# A nanobody against FMN-dependent NADH:quinone oxidoreductase

The starting design was a 119-residue nanobody (VHH) modelled against an FMN-dependent NADH:quinone oxidoreductase from Pseudomonadota. Its CDR loops lay mainly along an acidic helix, while its framework covered a neighbouring strand and the target's N-terminus.

Target sequence: MTNPNTILRIEASARKTGSVSRELTSKVIDHLASETAILVKERDVSEGLPFVDEEWVGSNFTPADARSETQKAKLALSDSLIEELLEADTLVIGTPIYNFGIPATLKAWIDMVARVGVTFKYTENGPVGLLQGKRAIVLVASGGTPVGSDIDFATPYLRQALKFIGISDVTFVAADAMGQDSNEKITAAKEEIELLKVA

Starting nanobody: EVQLVESGGGVVQPGRSLRLSCAASGFTSRFLSSSWVRQAPGKGLEWIGDIFLSGLTFYNPSLKSLVTISRDDSTNTLYLQMNSLRAEDTAIYYCAKLGLDKDKHKELWGKGTLVTVSS

In silico complex, binder last:
């Protein structure tokens, strides 16, 4: 078996049917599959993840060789999410904009994968992301928030959060500000997707 | 050296259940997930699910109600339980271990085991 290009498909839309962002991620997957052999693993965060708490934060900042069994158990879900991330060559992230930002469930995923000494580290020159060789393709859907506008706090946050863990190759494709022209916006986004290069 | 050997494939009638095994040897403890993947004739690879070192499992949503992945740590064996098999479940079934090696040269796949669901 040759090594396929591993895609981590992350879904955040609260809608399981009728979701524009889920439709766009499916289009990206179809496009990548037409270009090369892929293996798609799915992580749907829309059903929620545990929020980080004081014990979780303390466990994250405890060196791995000093952790108690309770601390290791507290981090077990985070470890599995990070394994999915580390295995992937490309992230395909589908997200709506909710209340000018990313969904709370996607933020919980970000919190769970930001691990000291695993996905980032502190240096005397500031934090450094530790992930290498990864690309992210982010499919954004919004009704009222134009992507890149002064009220879009979702896409600049995602760019920064991904960069913080070492993913600087980030491409956004949007179907945004969809009033009565939603089909036109979705079609345009799909045409843009067809031009994406396999990394 | 890590090796993966699948077994338990064969011809099975629709509606029946089947358990596949994956014997692993030389296993390391670094961030290694264990995966089941299948390939139906003429189709691409389809991820079935993962089991992590913690024992947590995650499944392809389209297969979630039909499959269970488990592990016996005493024998280093992974299992894929499949229920209510249908003709579309005919495929070569692989187990894989994906490492955290940045060059991915330590990624391992078994040779696969054929499951044929014959009506």
């Amino acid at each position: 078996m040759t090594n396929p290009n591993t895609i981590l498909r992350i879904e955040a839309s609260a809608r399981k049917t009728g979701s524009v962002s889920r439709e766009l991620t499916s289009k990206v997957i179809d496009h990548l599959a037409s270009e090369t052999a892929i293996l798609v693993k799915e992580r749907d965060v829309s059903e929620g993840l545990p929020f980080v708490d004081e014990e979780w934060v303390g466990s994250n900042f405890t060196p791995a060789d000093a952790r108690s069994e309770t601390q290791k158990a507290k981090l077990a879900l985070s470890d599995s999410l990070i394994e999915e991330l580390l295995e992937a060559d490309t992230l395909v992230i589908g997200t709506p904009i909710y209340n000018f930002g990313i969904p709370a469930t996607l933020k919980a995923w970000i919190d769970m994968v930001a691990r000291v000494g695993v996905t980032f580290k502190y240096t005397e020159n500031g934090p450094v992301g530790l992930l290498q060789g990864k690309r992210a393709i982010v499919l954004v859907a919004s009704g009222g928030t134009p992507v890149g506008s002064d009220i879009d706090f979702a896409t600049p946050y995602l760019r920064q959060a991904l960069k913080f863990i070492g993913i600087s190759d980030v491409t956004f494709v949007a179907a945004d500000a969809m009033g009565q022209d939603s089909n036109e916006k979705i079609t345009a986004a799909k045409e843009e997707i067809e031009l994406l290069k396999v990394a | 050296e890590v090796q993966l050997v699948e077994s338990g494939g064969g011809v099975v009638q629709p509606g029946r259940s089947l358990r596949l095994s994956c014997a692993a040897s030389g296993f390391t403890s670094r961030f290694l997930s264990s995966s089941w993947v299948r390939q139906a004739p003429g189709k691409g690879l389809e991820w079935i699910g993962d089991i992590f070192l913690s024992g947590l499992t995650f499944y392809n949503p389209s297969l979630k109600s039909l499959v269970t992945i488990s592990r016996d740590d005493s024998t280093n064996t992974l299992y894929l339980q499949m229920n209510s098999l249908r003709a579309e479940d005919t495929a070569i079934y692989y187990c894989a271990k994906l490492g955290l090696d940045k060059d991915k040269h330590k990624e391992l796949w078994g040779k696969g085991t054929l499951v044929t669901v014959s009506s």

All structures and outcomes were computed rather than measured, with each effect judged from a predicted interface. Numbering is sequential along each chain and follows no antibody scheme.

On the helix, the binder's Phe52 rested against target Ser80, Glu83 and Glu84, and its Ser33 and Leu98 met target Glu87. On the strand, binder Ser35, Trp47 and Asp50 gathered around target Lys41. Each variant was compared with its parent sequence, the best design up to that point.

## The CDR loops along the helix and strand

The first variant combined Leu32Glu, Asp50Ser and Leu98Phe. Leu32 had grazed target Glu83, Asp50 had formed a salt bridge with target Lys41, and Leu98 had leaned on target Glu87. When these mutations were applied, predicted binding fell sharply. No reliable pose emerged. Losing the salt bridge or adding an acid beside the helix could have been responsible.

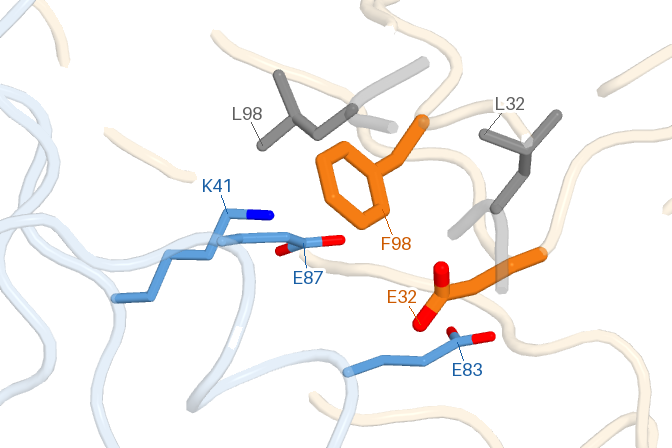
Leu32Glu and Leu98Phe overlaid on the parent pose near target Lys41, Glu83 and Glu87, with old side chains gray, new ones orange and target residues blue. The close-ups each come from a single predicted structure, whose polar contacts are dashed; only those that persist from model to model count as bonds in the text.

Phe58Tyr added a hydroxyl to a CDR2 ring that lay against target Arg43. The variant was predicted to leave the nanobody far less able to bind. It could not be placed with confidence, so no contacts explained the effect of so small a change.

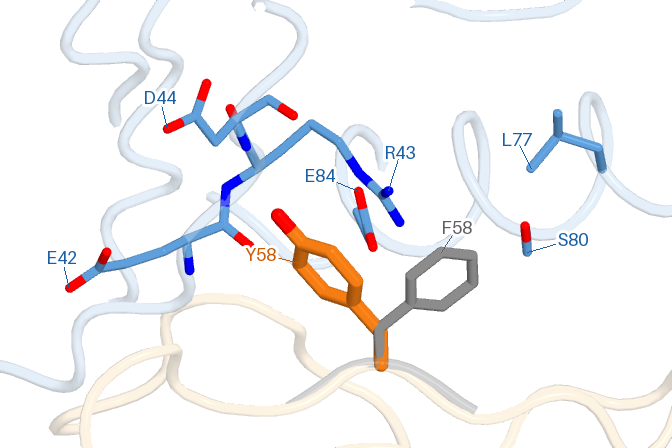
Phe58Tyr overlaid on the parent pose near target Glu42, Arg43 and Asp44.

Leu32Gly, Ser33Asn and Leu100Tyr came together. Besides Leu32's light touch on the helix, Ser33 had hydrogen-bonded to target Glu87 and Leu100 had contacted target Leu86. The combination read as a large loss for predicted binding. Its pose was uncertain, perhaps because glycine loosened CDR1 or the larger side chains crowded the helix.

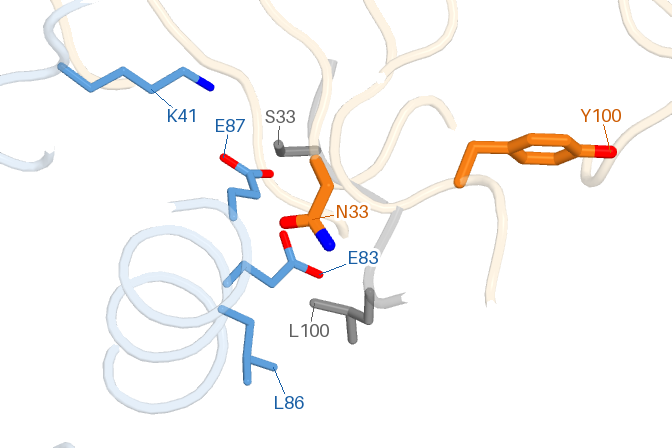
Ser33Asn and Leu100Tyr overlaid on the parent pose near target Glu83, Leu86 and Glu87.

Leu32Asn, Ser33His and Leu100Val altered the same helix contacts. These substitutions greatly reduced predicted affinity, again without a dependable pose. Both variants had enlarged Ser33, which suggested limited room there, although neither isolated that change.

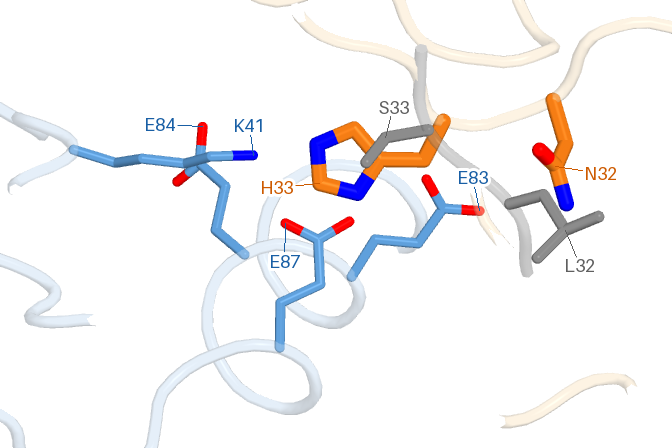
Ser33His and Leu32Asn overlaid on the parent pose near target Glu83, Glu84 and Glu87.

The next variant joined Phe31Trp, Leu32Phe and Leu56Asp. Phe31 had no consistent partner, Leu32 had brushed target Glu83, and Leu56 had covered target Ala76 and Leu77. Carrying these mutations, the binder was severely impaired in modelled binding and had no convincing pose. Placing a charge against that nonpolar patch was one plausible cost, and added bulk in CDR1 was another.

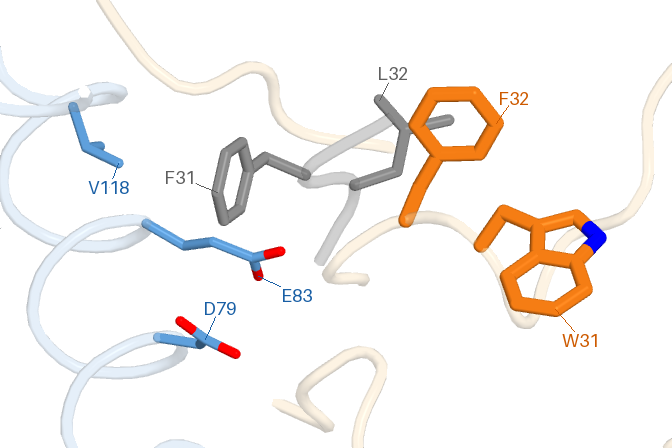
Phe31Trp and Leu32Phe overlaid on the parent pose near target Asp79, Glu83 and Val118.

Phe52Arg replaced the ring lying across target Ser80, Glu83 and Glu84. With this mutation, computed binding went down steeply, and the pose was unresolved. Although arginine complemented the helix's charge, it probably could not replace the ring's broad packing surface.

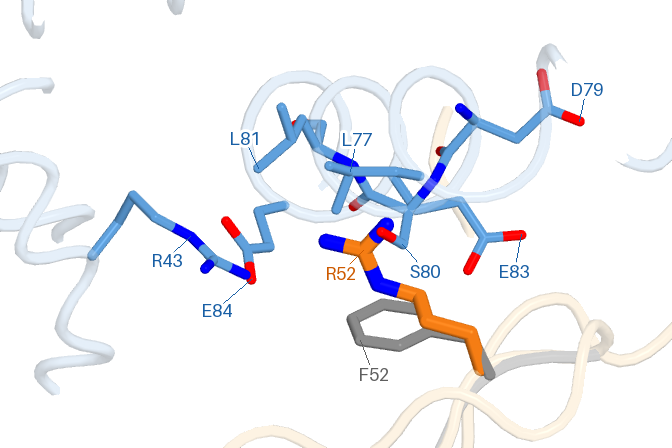
Phe52Arg overlaid on the parent pose near target Ser80, Glu83 and Glu84.

Lys104Ser changed a CDR3 residue that formed a salt bridge with target Asp89. The variant was expected to be much less able to bind. No trustworthy pose was found, but a short, neutral serine presumably could not stand in for the charge pair. The starting design remained the parent sequence.

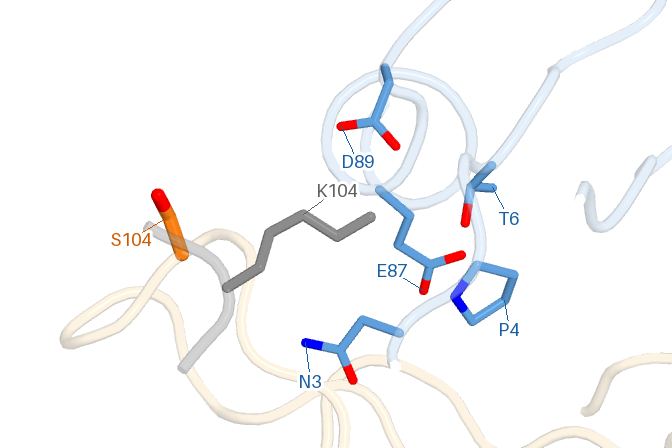
Lys104Ser overlaid on the parent pose near target Glu87 and Asp89.

## CDR2 and CDR3 around target Arg43, Glu83 and Glu87

Phe58Tyr was next combined with Leu98Asn and Leu100Gln. The old residues had touched target Arg43, Glu87 and Leu86, respectively. Together the mutations amounted to a large gain for predicted binding, and the variant became the parent sequence.

Tyr58 stayed against target Arg43 and hydrogen-bonded to the backbone of target Asp44. Asn98 still met target Glu87, while Gln100 had no steady partner. Elsewhere, the backbone of binder Leu53 bonded to target Glu83, and binder His105 reached target Glu87. Since Phe58Tyr alone had fared badly, the polar CDR3 replacements may have let the loops settle differently, though their separate contributions were unknown.

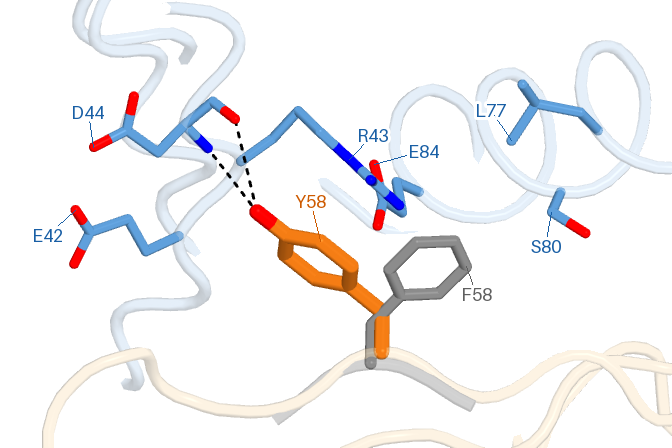
Phe58Tyr with target Glu42, Arg43 and Asp44.

Phe52Leu, Leu53Lys and Tyr58Ala then changed CDR2's ring on the helix, its residue bonded to target Glu83, and its contact with target Arg43 and Asp44. The substitutions sharply reduced computed affinity and left no credible pose. Removing two aromatic side chains probably cost too much packing.

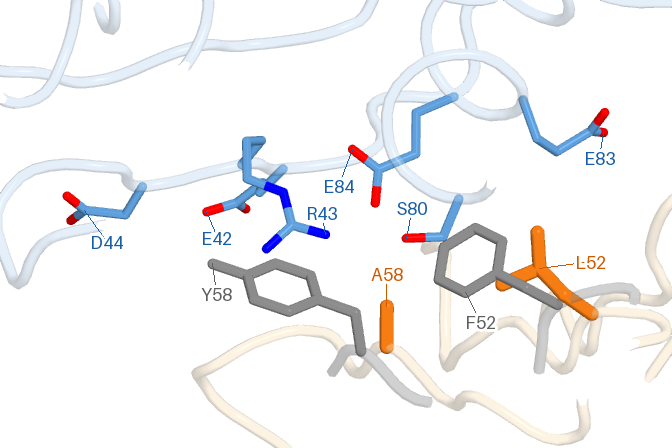
Phe52Leu and Tyr58Ala with target Arg43, Asp44, Ser80, Glu83 and Glu84.

Phe52Leu was also made alone, at the contact with target Ser80, Glu83 and Glu84. Relative to the parent sequence, this binder was heavily impaired in predicted binding. Its placement was uncertain. Hydrophobicity alone seemed insufficient here, pointing to a need for phenylalanine's size or flat shape.

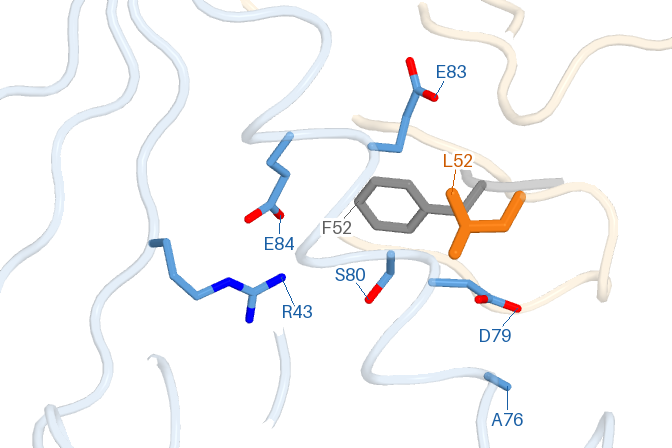
Phe52Leu with target Ser80, Glu83 and Glu84.

Leu53Lys alone changed the residue whose backbone bonded to target Glu83. When it was applied, predicted binding went up, and the mutation was carried forward. The backbone bond persisted. Binder Leu32 and Gln100 now touched target Leu86, and at target Glu87, binder Ser33 added a backbone hydrogen bond while binder His105 lost contact. Lys53 made no salt bridge, so the benefit may have come from general attraction to the acidic helix or from these small rearrangements.

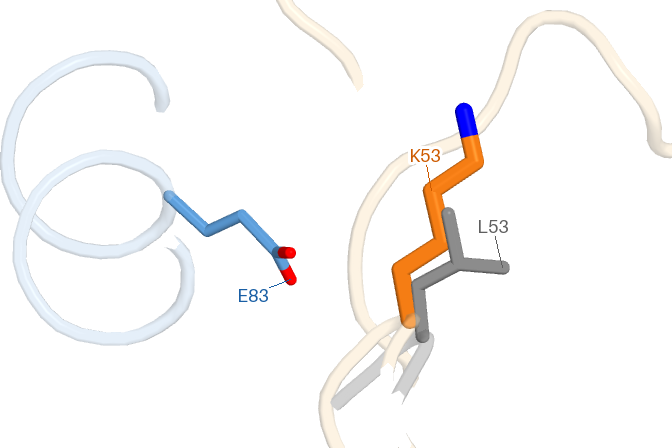
Leu53Lys with target Glu83.

Tyr58Asn replaced the ring that lay on target Arg43 and bonded to the backbone of Asp44. The variant was predicted to be about as able to bind as the parent sequence, and was not kept. Asn58 retained the Arg43 contact and hydrogen-bonded to target Glu84 and the backbone of target Glu42, apparently compensating for the ring.

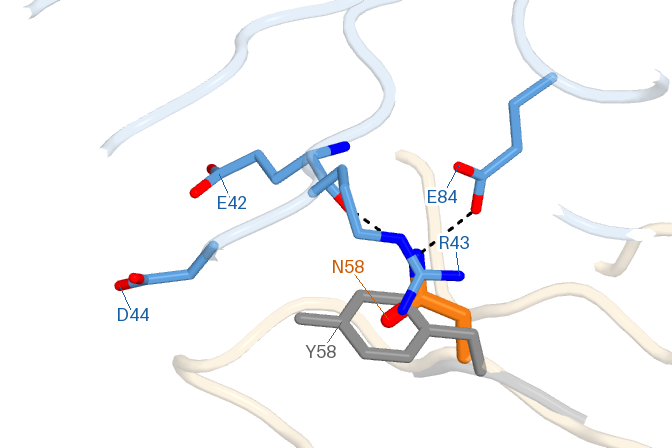
Tyr58Asn with target Glu42, Arg43, Asp44 and Glu84.

Tyr58Asn was then joined by Asn98Leu and Glu107Lys. In the parent sequence, Tyr58 had met target Arg43 and Asp44, Asn98 target Glu87, and Glu107 target Asn3. The set counted as a gain for modelled binding and became the parent sequence.

Asn58 made the same contacts as it had alone, the restored Leu98 lay against target Glu87, and Lys107 formed a salt bridge with that glutamate. Binder Ser33 shifted its hydrogen bonding from target Glu87 to Glu83, binder Ser54 met target Ala76, and binder Leu32 left target Leu86. The new charge pair was a plausible source of the gain, but Glu107Lys was never tested alone.

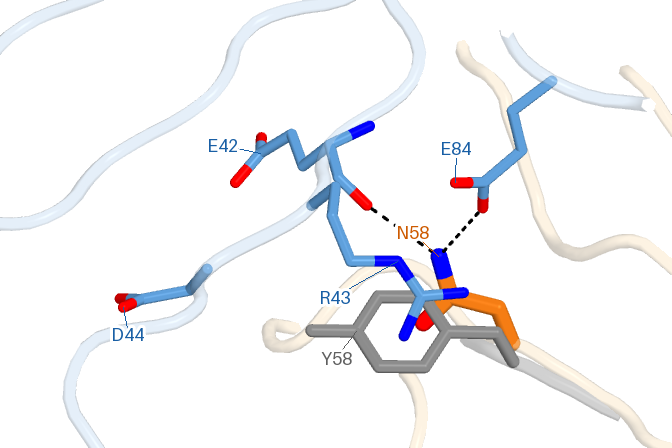
Tyr58Asn in the triple variant, with target Glu42, Arg43, Asp44 and Glu84.

## CDR2 beside target Glu84 and Lys41

Phe52Val put a small branched side chain in place of the ring spanning target Ser80, Glu83 and Glu84. The substitution strongly reduced predicted affinity and was dropped. Val52 reached Ser80 and Glu83 but not Glu84. Binder Asp50 no longer packed against target Lys41, and binder Ser33 lost its backbone bond to target Glu83. New contacts from binder Asn58 and Leu98 apparently did not make up for the poorer coverage of the helix.

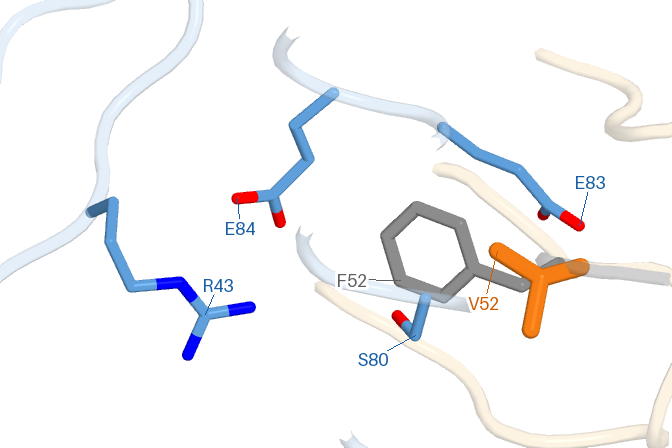
Phe52Val with target Arg43, Ser80, Glu83 and Glu84.

Asp50Ala changed the acid that paired with target Lys41 while sitting near the like charges of target Glu84 and Glu87. Carrying it, the binder fell far below the parent sequence in predicted binding. Ala50 made no lasting target contact, and binder Asn58 lost its packing against target Arg43. The salt bridge was probably worth more than any relief from repulsion.

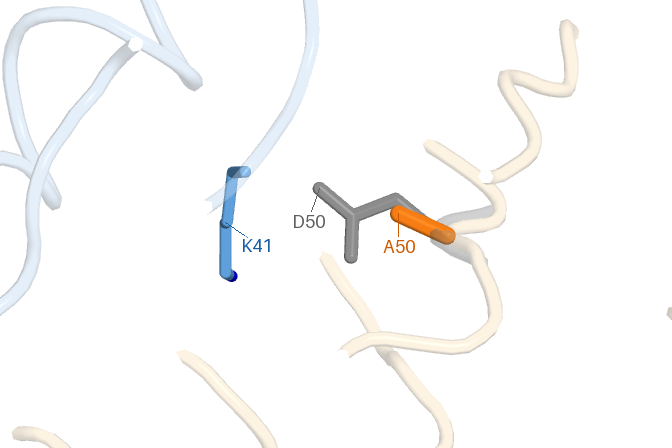
Asp50Ala with target Lys41.

## The whole interface

The best design was the variant that added Tyr58Asn, Asn98Leu and Glu107Lys. Overall it differed from the start by Leu53Lys, Phe58Asn, Leu100Gln and Glu107Lys. Its interface was modelled with confidence, and its predicted binding was far better than the starting design's.

Final nanobody: EVQLVESGGGVVQPGRSLRLSCAASGFTSRFLSSSWVRQAPGKGLEWIGDIFKSGLTNYNPSLKSLVTISRDDSTNTLYLQMNSLRAEDTAIYYCAKLGQDKDKHKKLWGKGTLVTVSS

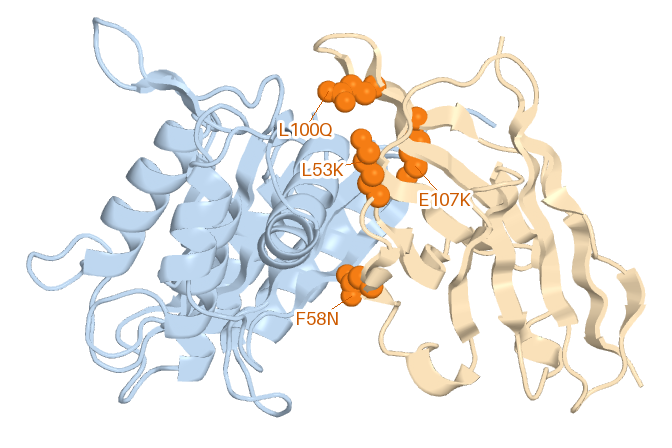
The final complex, with the target pale blue, the binder pale orange and side chains that differ from the start shown as orange spheres.

The predictions favored a binder with phenylalanine at position 52 across the helix, aspartate at 50 against target Lys41, and a hydrophobic framework face (Val37, Leu45, Tyr94 and Trp109) over target Met1, Pro4 and Leu39. They also favored positive charge near the target's acids: lysine at binder position 53, at 104 as tested in the starting design, and at 107 as part of a combination. Position 58 accepted tyrosine or asparagine, each touching target Arg43 and bonding to the nearby backbone, although tyrosine's value depended on the CDR3 sequence.

The changes to avoid were replacing Phe52 with arginine, leucine or valine, and removing the charge of Asp50 or Lys104. Larger residues at binder position 33 and an acid at 56 were also disfavored, but only on the evidence of combined mutations.